The starting design is a 125-residue nanobody modelled against a bacterial ParE-like toxin domain-containing protein from a type II toxin-antitoxin system. Every structure and outcome here is a computed prediction, and none comes from an assay.

Target sequence: MRLLETAKFQRLRKRLKDRQEHDALKEAVLRILEDPSAGKKLKGEFKDLLSYRFQVRGRARRLIYKRDGDTITLLSFGPRQGVYK

Starting nanobody: QVQLQESGGGLVQAGGSLRLSCAASGRTFSLNAMGWFRKAPGKEREFVAAIFLSLDIAYYADSVKGRFAFSRDNAKNTVYLQMNSLKPEDTAVYYCVAIGPSSTSVNRASGVNYWGQGTQVTVSS

Co-folded model of the target and the binder:
């Protein structure tokens, strides 16, 4: 199992100031490490990507990742709008 | 450029507990992960647990999940492996490991950049 972060993901993670946002993100990452197929496969131009839903204080968030063999690459996270950019 | 020093191994009866420690020194801020591997007689080195340092997330091999707990003390550059409910099959030399920024794997020995010298854990029945 390999866990990689894109530069975009690192920037988004480092800008988080809220502990509940950090803890929810960590839990989401742990869930996909335990079950890499937990995300929903995306369609169209993002067909090689998966989206894992999680919540922070009842607000929906997405964790966008890809799986390539035993490698998980974290690409983006946040509210559904704009998360694929 | 990273040195790893393990401690905490020993002899314990089945069902018992041990806590392994690994102190890291040198250029530790460049590390991507730290972890533990083990080698039992007649077996290849086996992944036990790792922590992804950027997210502070511990990941475990299935065989130890729920029994072992990985933790970190950032102030001392030290990681710990709390081993509970030990079984005779946990008998092995336990190696602290560190993975650099360009490594591609935490659960394969070939992805490890730095190895400790190992500490013996023996679990008697």
């Amino acid at each position: 199992m390999r866990l990689l972060e894109t530069a975009k993901f690192q920037r988004l993670r480092k800008r988080l100031k809220d502990r509940q946002e950090h803890d929810a993100l960590k839990e989401a990452v742990l869930r996909i490490l335990e079950d890499p197929s937990a995300g929903k496969k995306l369609k169209g131009e993002f067909k090689d990507l998966l989206s894992y839903r999680f919540q922070v204080r009842g607000r929906a968030r997405r964790l966008i990742y890809k799986r390539d063999g035993d490698t998980i690459t974290l690409l983006s996270f946040g509210p559904r709008q704009g998360v694929y950019k | 450029q990273v040195q790893l020093q393990e401690s905490g191994g020993g002899l314990v009866q089945a069902g018992g507990s041990l806590r392994l420690s690994c102190a890291a020194s040198g250029r530790t801020f460049s590390l991507n992960a730290m972890g533990w591997f083990r080698k039992a007689p007649g077996k290849e080195r086996e992944f036990v647990a790792a922590i992804f340092l950027s997210l502070d997330i511990a990941y475990y091999a299935d065989s130890v999940k729920g029994r072992f707990a990985f933790s970190r003390d950032n102030a001392k550059n030290t990681v710990y492996l709390q081993m509970n409910s030990l079984k005779p099959e946990d008998t092995a030399v336990y190696y602290c490991v560190a993975i650099g920024p360009s490594s591609t794997s935490v659960n394969r020995a070939s992805g490890v950049n730095y190895w400790g010298q190992g500490t013996q854990v023996t679990v008697s029945s």

Residues are numbered sequentially along each chain, not by an antibody scheme. The nanobody's CDR2 loop covers a largely hydrophobic patch: Phe52 rests on target Leu3 and Leu33, Leu55 on target Arg13 and Val29, Ile57 on target Lys26, Val29 and Leu30, and Tyr59 on target Met1. Binder Ser54 hydrogen-bonds to target Glu5 and, through the backbone, to Arg13. In CDR3, Val106 and Asn107 hydrogen-bond to the backbone of target Met1, and Arg108 forms a salt bridge with target Asp70.

All mutations are in the binder. Each variant is built on, and compared with, the current lead, the best design up to that point.

## Variant 1: positions 55 and 103

Do Leu55→Arg and Ser103→Thr undermine what the starting design already does well?

Prediction: Yes, severely, and no reliable pose emerges. Arg55 puts a positive charge where leucine lies against target Val29 and the positively charged Arg13, a plausible mismatch. Ser103 in CDR3 has no steady contact to lose, though the two mutations are not separated.

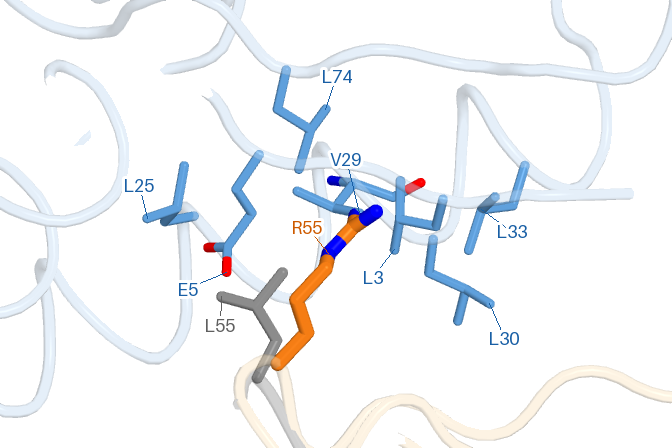
Leu55→Arg laid onto the earlier pose near target Leu3, Glu5 and Val29, with the old side chain gray, the new one orange and target residues blue. The close-ups each come from a single predicted structure, whose polar contacts are dashed; the discussion ignores those that don't recur across predictions.

## Variant 2: positions 57 and 104

Is the variant with Ile57→Val and Thr104→Pro an improvement over the current lead?

Prediction: Yes, an improvement. The smaller Val57 still meets target Lys26, Val29 and Leu30, while Pro104 in CDR3 settles against target Arg2, which threonine only grazes. Proline may also stiffen the loop, but the pose shifts too, so neither mutation can take sole credit. Both are carried forward.

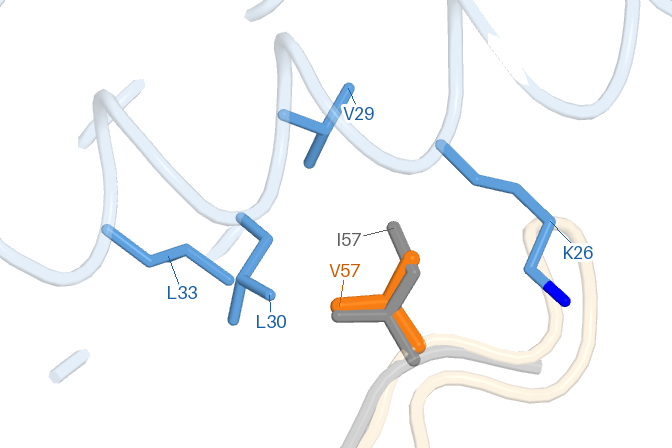
Ile57→Val beside target Lys26, Val29, Leu30 and Leu33.

## Variant 3: position 54

Might the Ser54→Tyr variant be expected to bind more poorly?

Prediction: Yes, far poorer binding is expected, with no dependable placement on the target. Serine hydrogen-bonds to target Glu5 and Arg13, and a large ring may be hard to accommodate among this lead's particular neighboring residues. The contacts do not settle the cause.

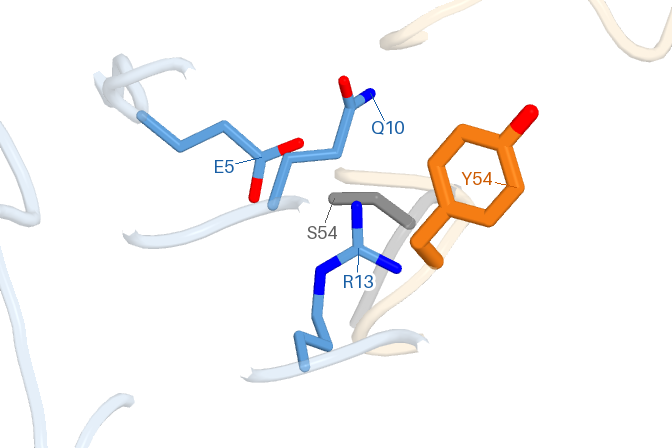
Ser54→Tyr with target Glu5, Gln10 and Arg13.

## Variant 4: positions 59 and 106

Do Tyr59→Trp and Val106→Ala undermine the current lead's modelled hold on the target?

Prediction: Yes, badly, leaving the binding mode uncertain. Both positions serve target Met1, Tyr59 by packing and Val106 by a backbone-to-backbone hydrogen bond. Alanine could keep that bond in principle, but enlarging one side chain while trimming the other may spoil the fit around the methionine.

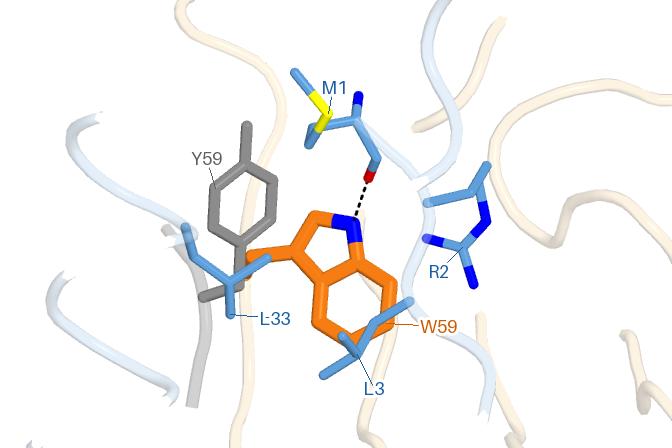
Tyr59→Trp near target Met1, Arg2, Leu3 and Leu33.

## Variant 5: positions 104 and 108

Do Pro104→Thr and Arg108→Pro improve on the current lead?

Prediction: No, they are a large step backward, and the complex cannot be modelled with confidence. The variant gives up the proline lying on target Arg2 and the arginine that pairs with target Asp70, although that arginine also sits near the like charge of Arg2. Since the starting design docks with Thr104, Pro108 is the stronger suspect, perhaps because it distorts CDR3.

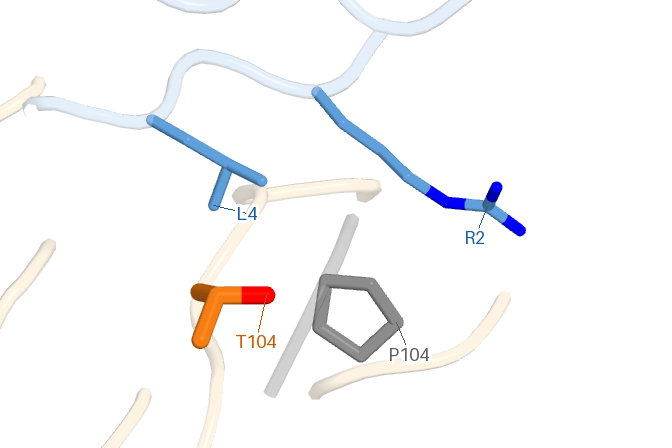
Pro104→Thr laid onto the earlier pose beside target Arg2 and Leu4.

## Variant 6: position 56

Might Asp56→Glu be expected to weaken binding?

Prediction: No; binding should be similar. Asp56 in CDR2 makes a salt bridge and a backbone hydrogen bond with target Lys26, whereas the longer glutamate only brushes it. That these contacts fade at so little cost suggests they are secondary. The lead keeps Asp56.

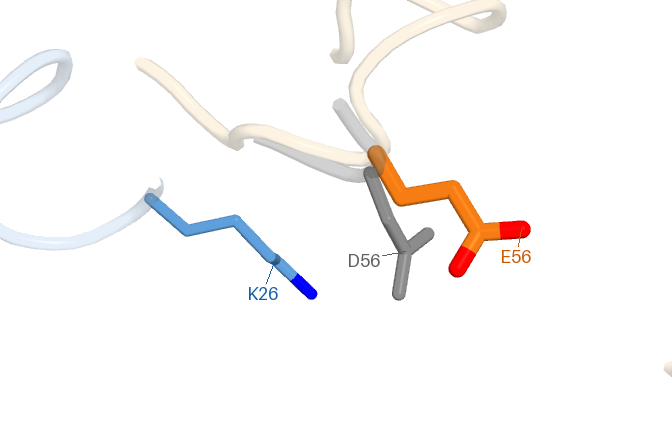
Asp56→Glu next to target Lys26.

## Variant 7: positions 54 and 106

Do Ser54→Arg and Val106→Pro undermine the current lead's fit?

Prediction: Yes, heavily, and no convincing pose remains. Arginine replaces serine's hydrogen bonding with a long, positive side chain near target Arg13. Proline has no backbone NH and could disrupt the pairing with target Met1. Either might explain the loss.

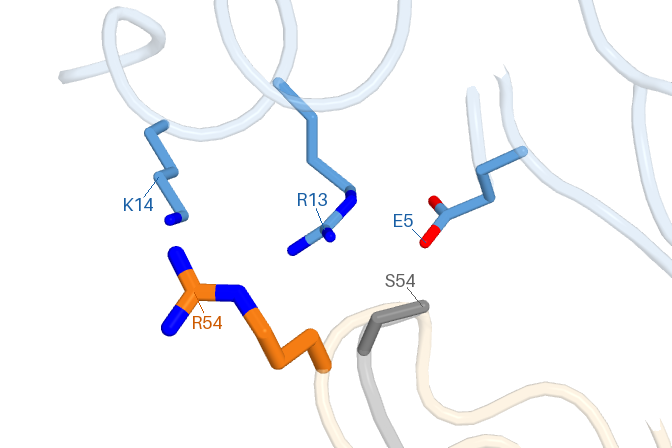
Ser54→Arg among target Glu5, Arg13 and Lys14.

## Variant 8: positions 52 and 58

Is the variant with Phe52→Trp and Ala58→Leu an improvement?

Prediction: No, it is far worse, with no trustworthy docking. Phe52 fits against target Leu3 and Leu33, while Ala58 makes only glancing contact with target Leu30. Both replacements are hydrophobic but bigger, so crowding of CDR2 is a reasonable inference.

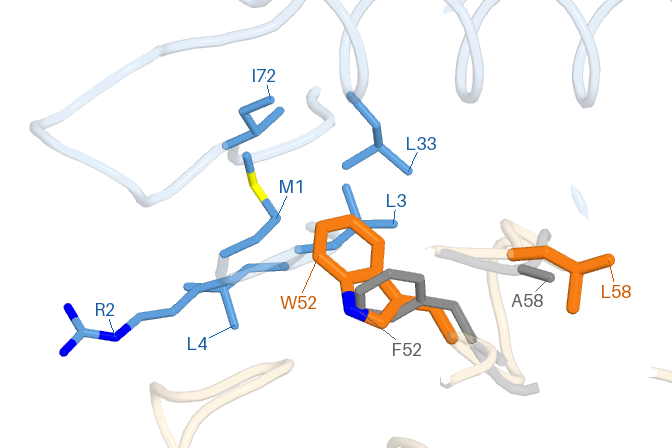
Phe52→Trp and Ala58→Leu laid onto the earlier pose near target Met1, Leu3 and Leu33.

## Variant 9: positions 32 and 52

Might Asn32→Met with Phe52→Gln be expected to bind more poorly?

Prediction: Yes, much more poorly, and its position on the target is unresolved. Asn32 in CDR1 hardly reaches target Leu3, so it has little to lose. Trading the Phe52 ring for a polar amide against two target leucines looks more costly, although the mutations are not tested apart.

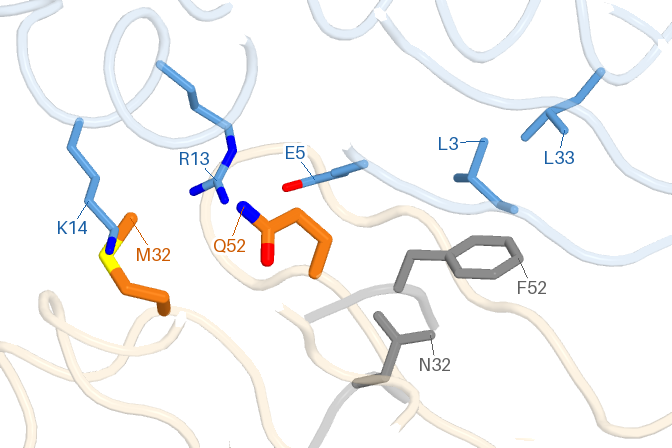
Phe52→Gln and Asn32→Met with target Leu3, Glu5, Arg13 and Leu33.

## Variant 10: positions 55 and 105

Do Leu55→Glu and Ser105→Glu undermine the current lead's interface?

Prediction: Yes, sharply, with no credible pose. Leu55 now lies against target Leu3 and Arg13, and Ser105 in CDR3 skims target Met1 and Arg2. Each glutamate has a target arginine nearby, but any attraction may be outweighed by the cost of burying a charge in place of leucine.

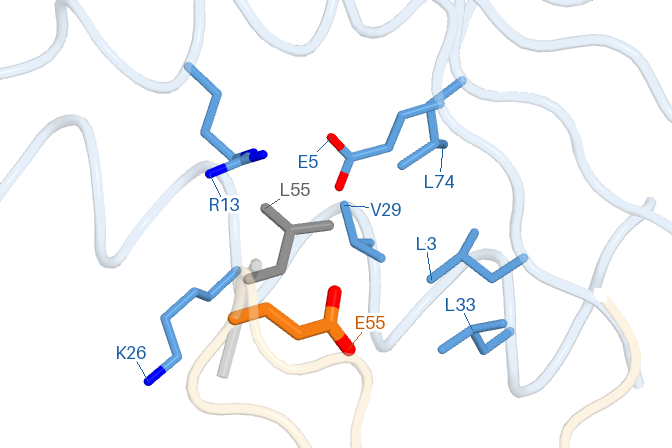
Leu55→Glu laid onto the earlier pose near target Leu3, Glu5, Arg13 and Val29.

## Variant 11: position 32

Is the Asn32→Tyr variant an improvement over the current lead?

Prediction: Yes, a large one. Where asparagine scarcely meets target Leu3, tyrosine hydrogen-bonds to its backbone, and binder Ser54 gains a hydrogen bond to target Arg13. This single mutation probably works by carrying a hydroxyl far enough to reach the target's N-terminal strand. Tyr32 joins the lead.

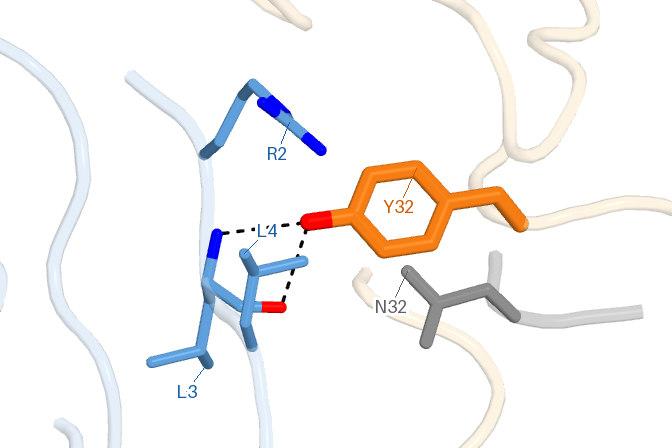
Asn32→Tyr beside target Arg2, Leu3 and Leu4.

## Variant 12: position 55

Might the Leu55→Asp variant be expected to bind more poorly?

Prediction: Yes, far poorer binding is expected, and no pose can be trusted. In this lead, Leu55 nestles against target Leu3, Glu5 and Arg13. Aspartate removes hydrophobic surface and brings a negative charge near Glu5. This lone mutation, alongside the arginine and glutamate variants, suggests that position 55 needs to be nonpolar.

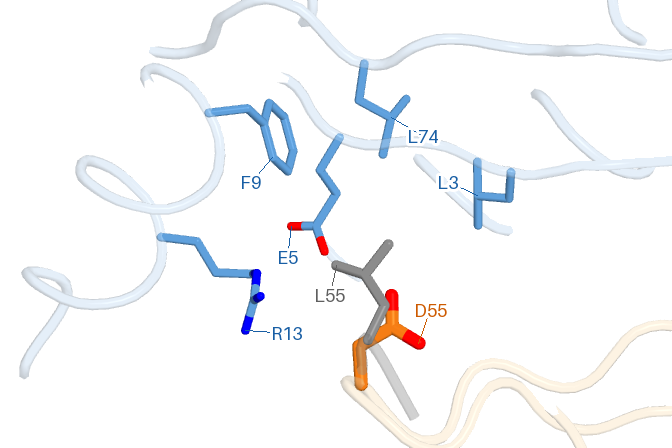
Leu55→Asp laid onto the earlier pose among target Leu3, Glu5, Phe9 and Arg13.

## Variant 13: positions 54 and 55

Do Ser54→Tyr and Leu55→Ile undermine what the current lead does well?

Prediction: No, they build on it. Tyr54 gives up serine's side-chain hydrogen bonds but lies across target Leu3, Glu5 and Arg13, bonds to the Leu3 backbone and makes a backbone hydrogen bond to Arg13. Ile55 touches target Phe9, Arg13 and Val29, leaving Leu3 and Glu5 to the tyrosine. Binder Asp56 loses its backbone bond to target Lys26.

The same tyrosine fares very poorly in variant 3, so context matters. Ile55 may make room for it, or Tyr32 may steady the pose. Both new mutations are carried forward.

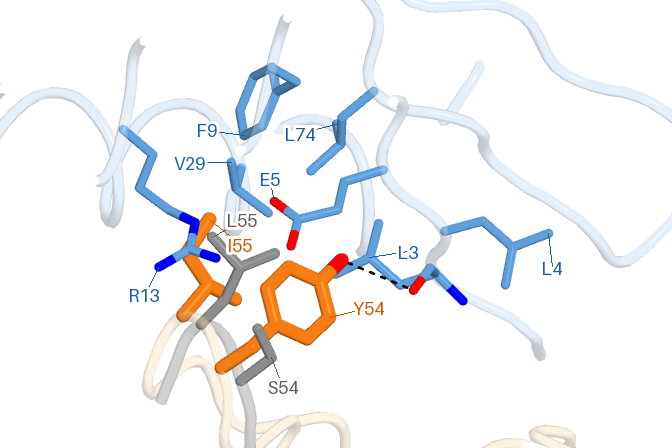
Leu55→Ile and Ser54→Tyr with target Leu3, Glu5, Phe9, Arg13 and Val29.

## Variant 14: positions 54 and 57

Do Tyr54→Glu and Val57→Leu improve on the current lead?

Prediction: No, they are a step backward. Glu54 forms salt bridges with target Arg13 and Lys14 and a hydrogen bond to Gln10, but it loses the ring's packing and Leu3 bond and sits near the like-charged Glu5. Leu57 keeps valine's partners.

Elsewhere, binder Asp56 regains its backbone bond to target Lys26 and binder Lys65 pairs with target Glu34, while Ile55 leaves target Phe9 and Val106 stops packing against target Met1. The added polar contacts apparently fail to repay the lost packing.

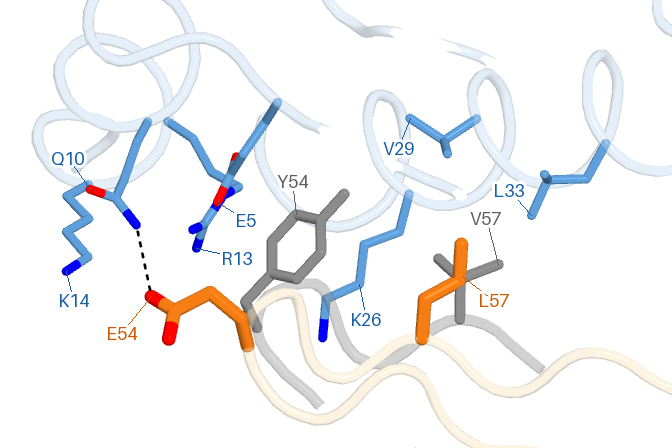
Tyr54→Glu and Val57→Leu near target Glu5, Arg13, Lys14, Lys26 and Val29.

## Variant 15: positions 56 and 59

Might Asp56→Glu with Tyr59→Arg be expected to weaken binding?

Prediction: Yes, greatly, and the model finds no reliable arrangement. Asp56 pairs with target Lys26, and Tyr59 covers target Met1. Because Glu56 alone makes little difference in an earlier lead, suspicion falls on replacing the aromatic ring with a charge beside the methionine.

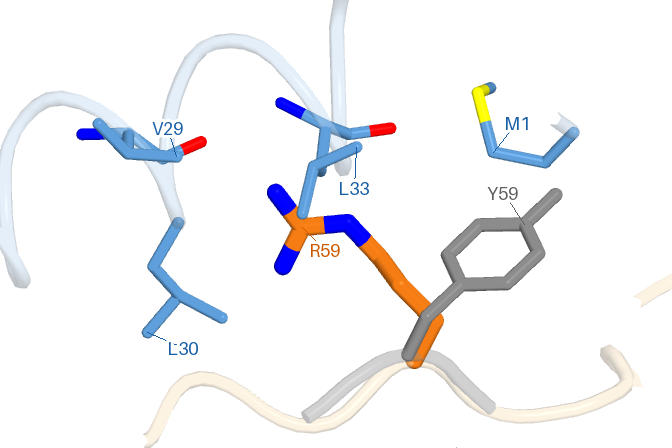
Tyr59→Arg laid onto the earlier pose near target Met1, Val29, Leu30 and Leu33.

## Variant 16: position 103

Does Ser103→Gln undermine the current lead?

Prediction: No, it keeps pace. Neither side chain at this CDR3 position makes a lasting contact with the target, which probably explains the lack of effect. Ser103 stays.

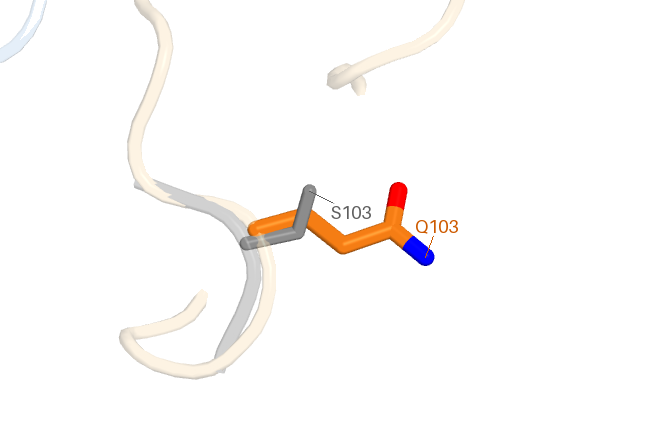
Ser103→Gln, with no target residue close enough to be drawn.

## The resulting design

The best design overall is variant 13, predicted to bind far better than the start and to form a confidently modelled interface. It carries Asn32→Tyr, Ser54→Tyr, Leu55→Ile, Ile57→Val and Thr104→Pro.

Final nanobody: QVQLQESGGGLVQAGGSLRLSCAASGRTFSLYAMGWFRKAPGKEREFVAAIFLYIDVAYYADSVKGRFAFSRDNAKNTVYLQMNSLKPEDTAVYYCVAIGPSSPSVNRASGVNYWGQGTQVTVSS

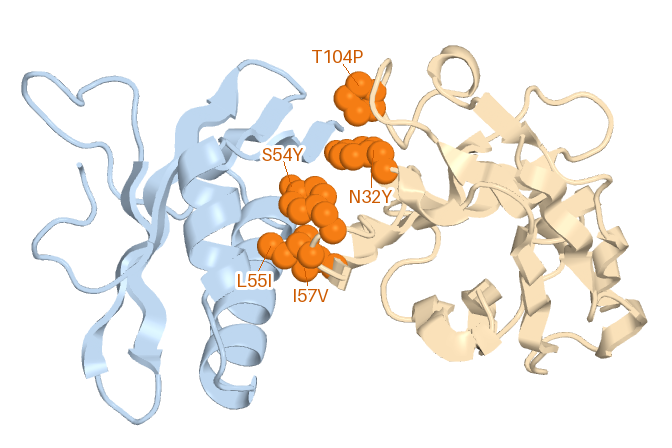
The whole final complex, with the target pale blue, the binder pale orange and the side chains that differ from the start as orange spheres.

## What this target wants

The predictions favor a binder that covers the hydrophobic patch between the target's N-terminal strand and its helices while hydrogen-bonding to that strand's backbone. Tyr32, the clearest single gain, reaches the backbone of target Leu3. Tyr54 does too, but is favored only in the company of Tyr32 and Ile55. Phe52 covers target Leu3 and Leu33, and aliphatic side chains at 55 and 57 lie against the helices at target Phe9, Arg13, Lys26, Val29 and Leu30.

At the target's N-terminus, the models favor keeping Tyr59, Val106 and Asn107 around Met1, with Pro104 against Arg2 and Leu4 and Ser105 against Arg2. Binder positions 56 and 103 look more forgiving.

Above all, the predictions disfavor charge at position 55. On the weaker evidence of paired mutations, they also disfavor charge at 54 or 59, a polar residue at 52, extra bulk at 52, 58 or 59, and proline at 106 or 108. Despite the target's many charged residues, new salt bridges appear to be a poor exchange for close packing.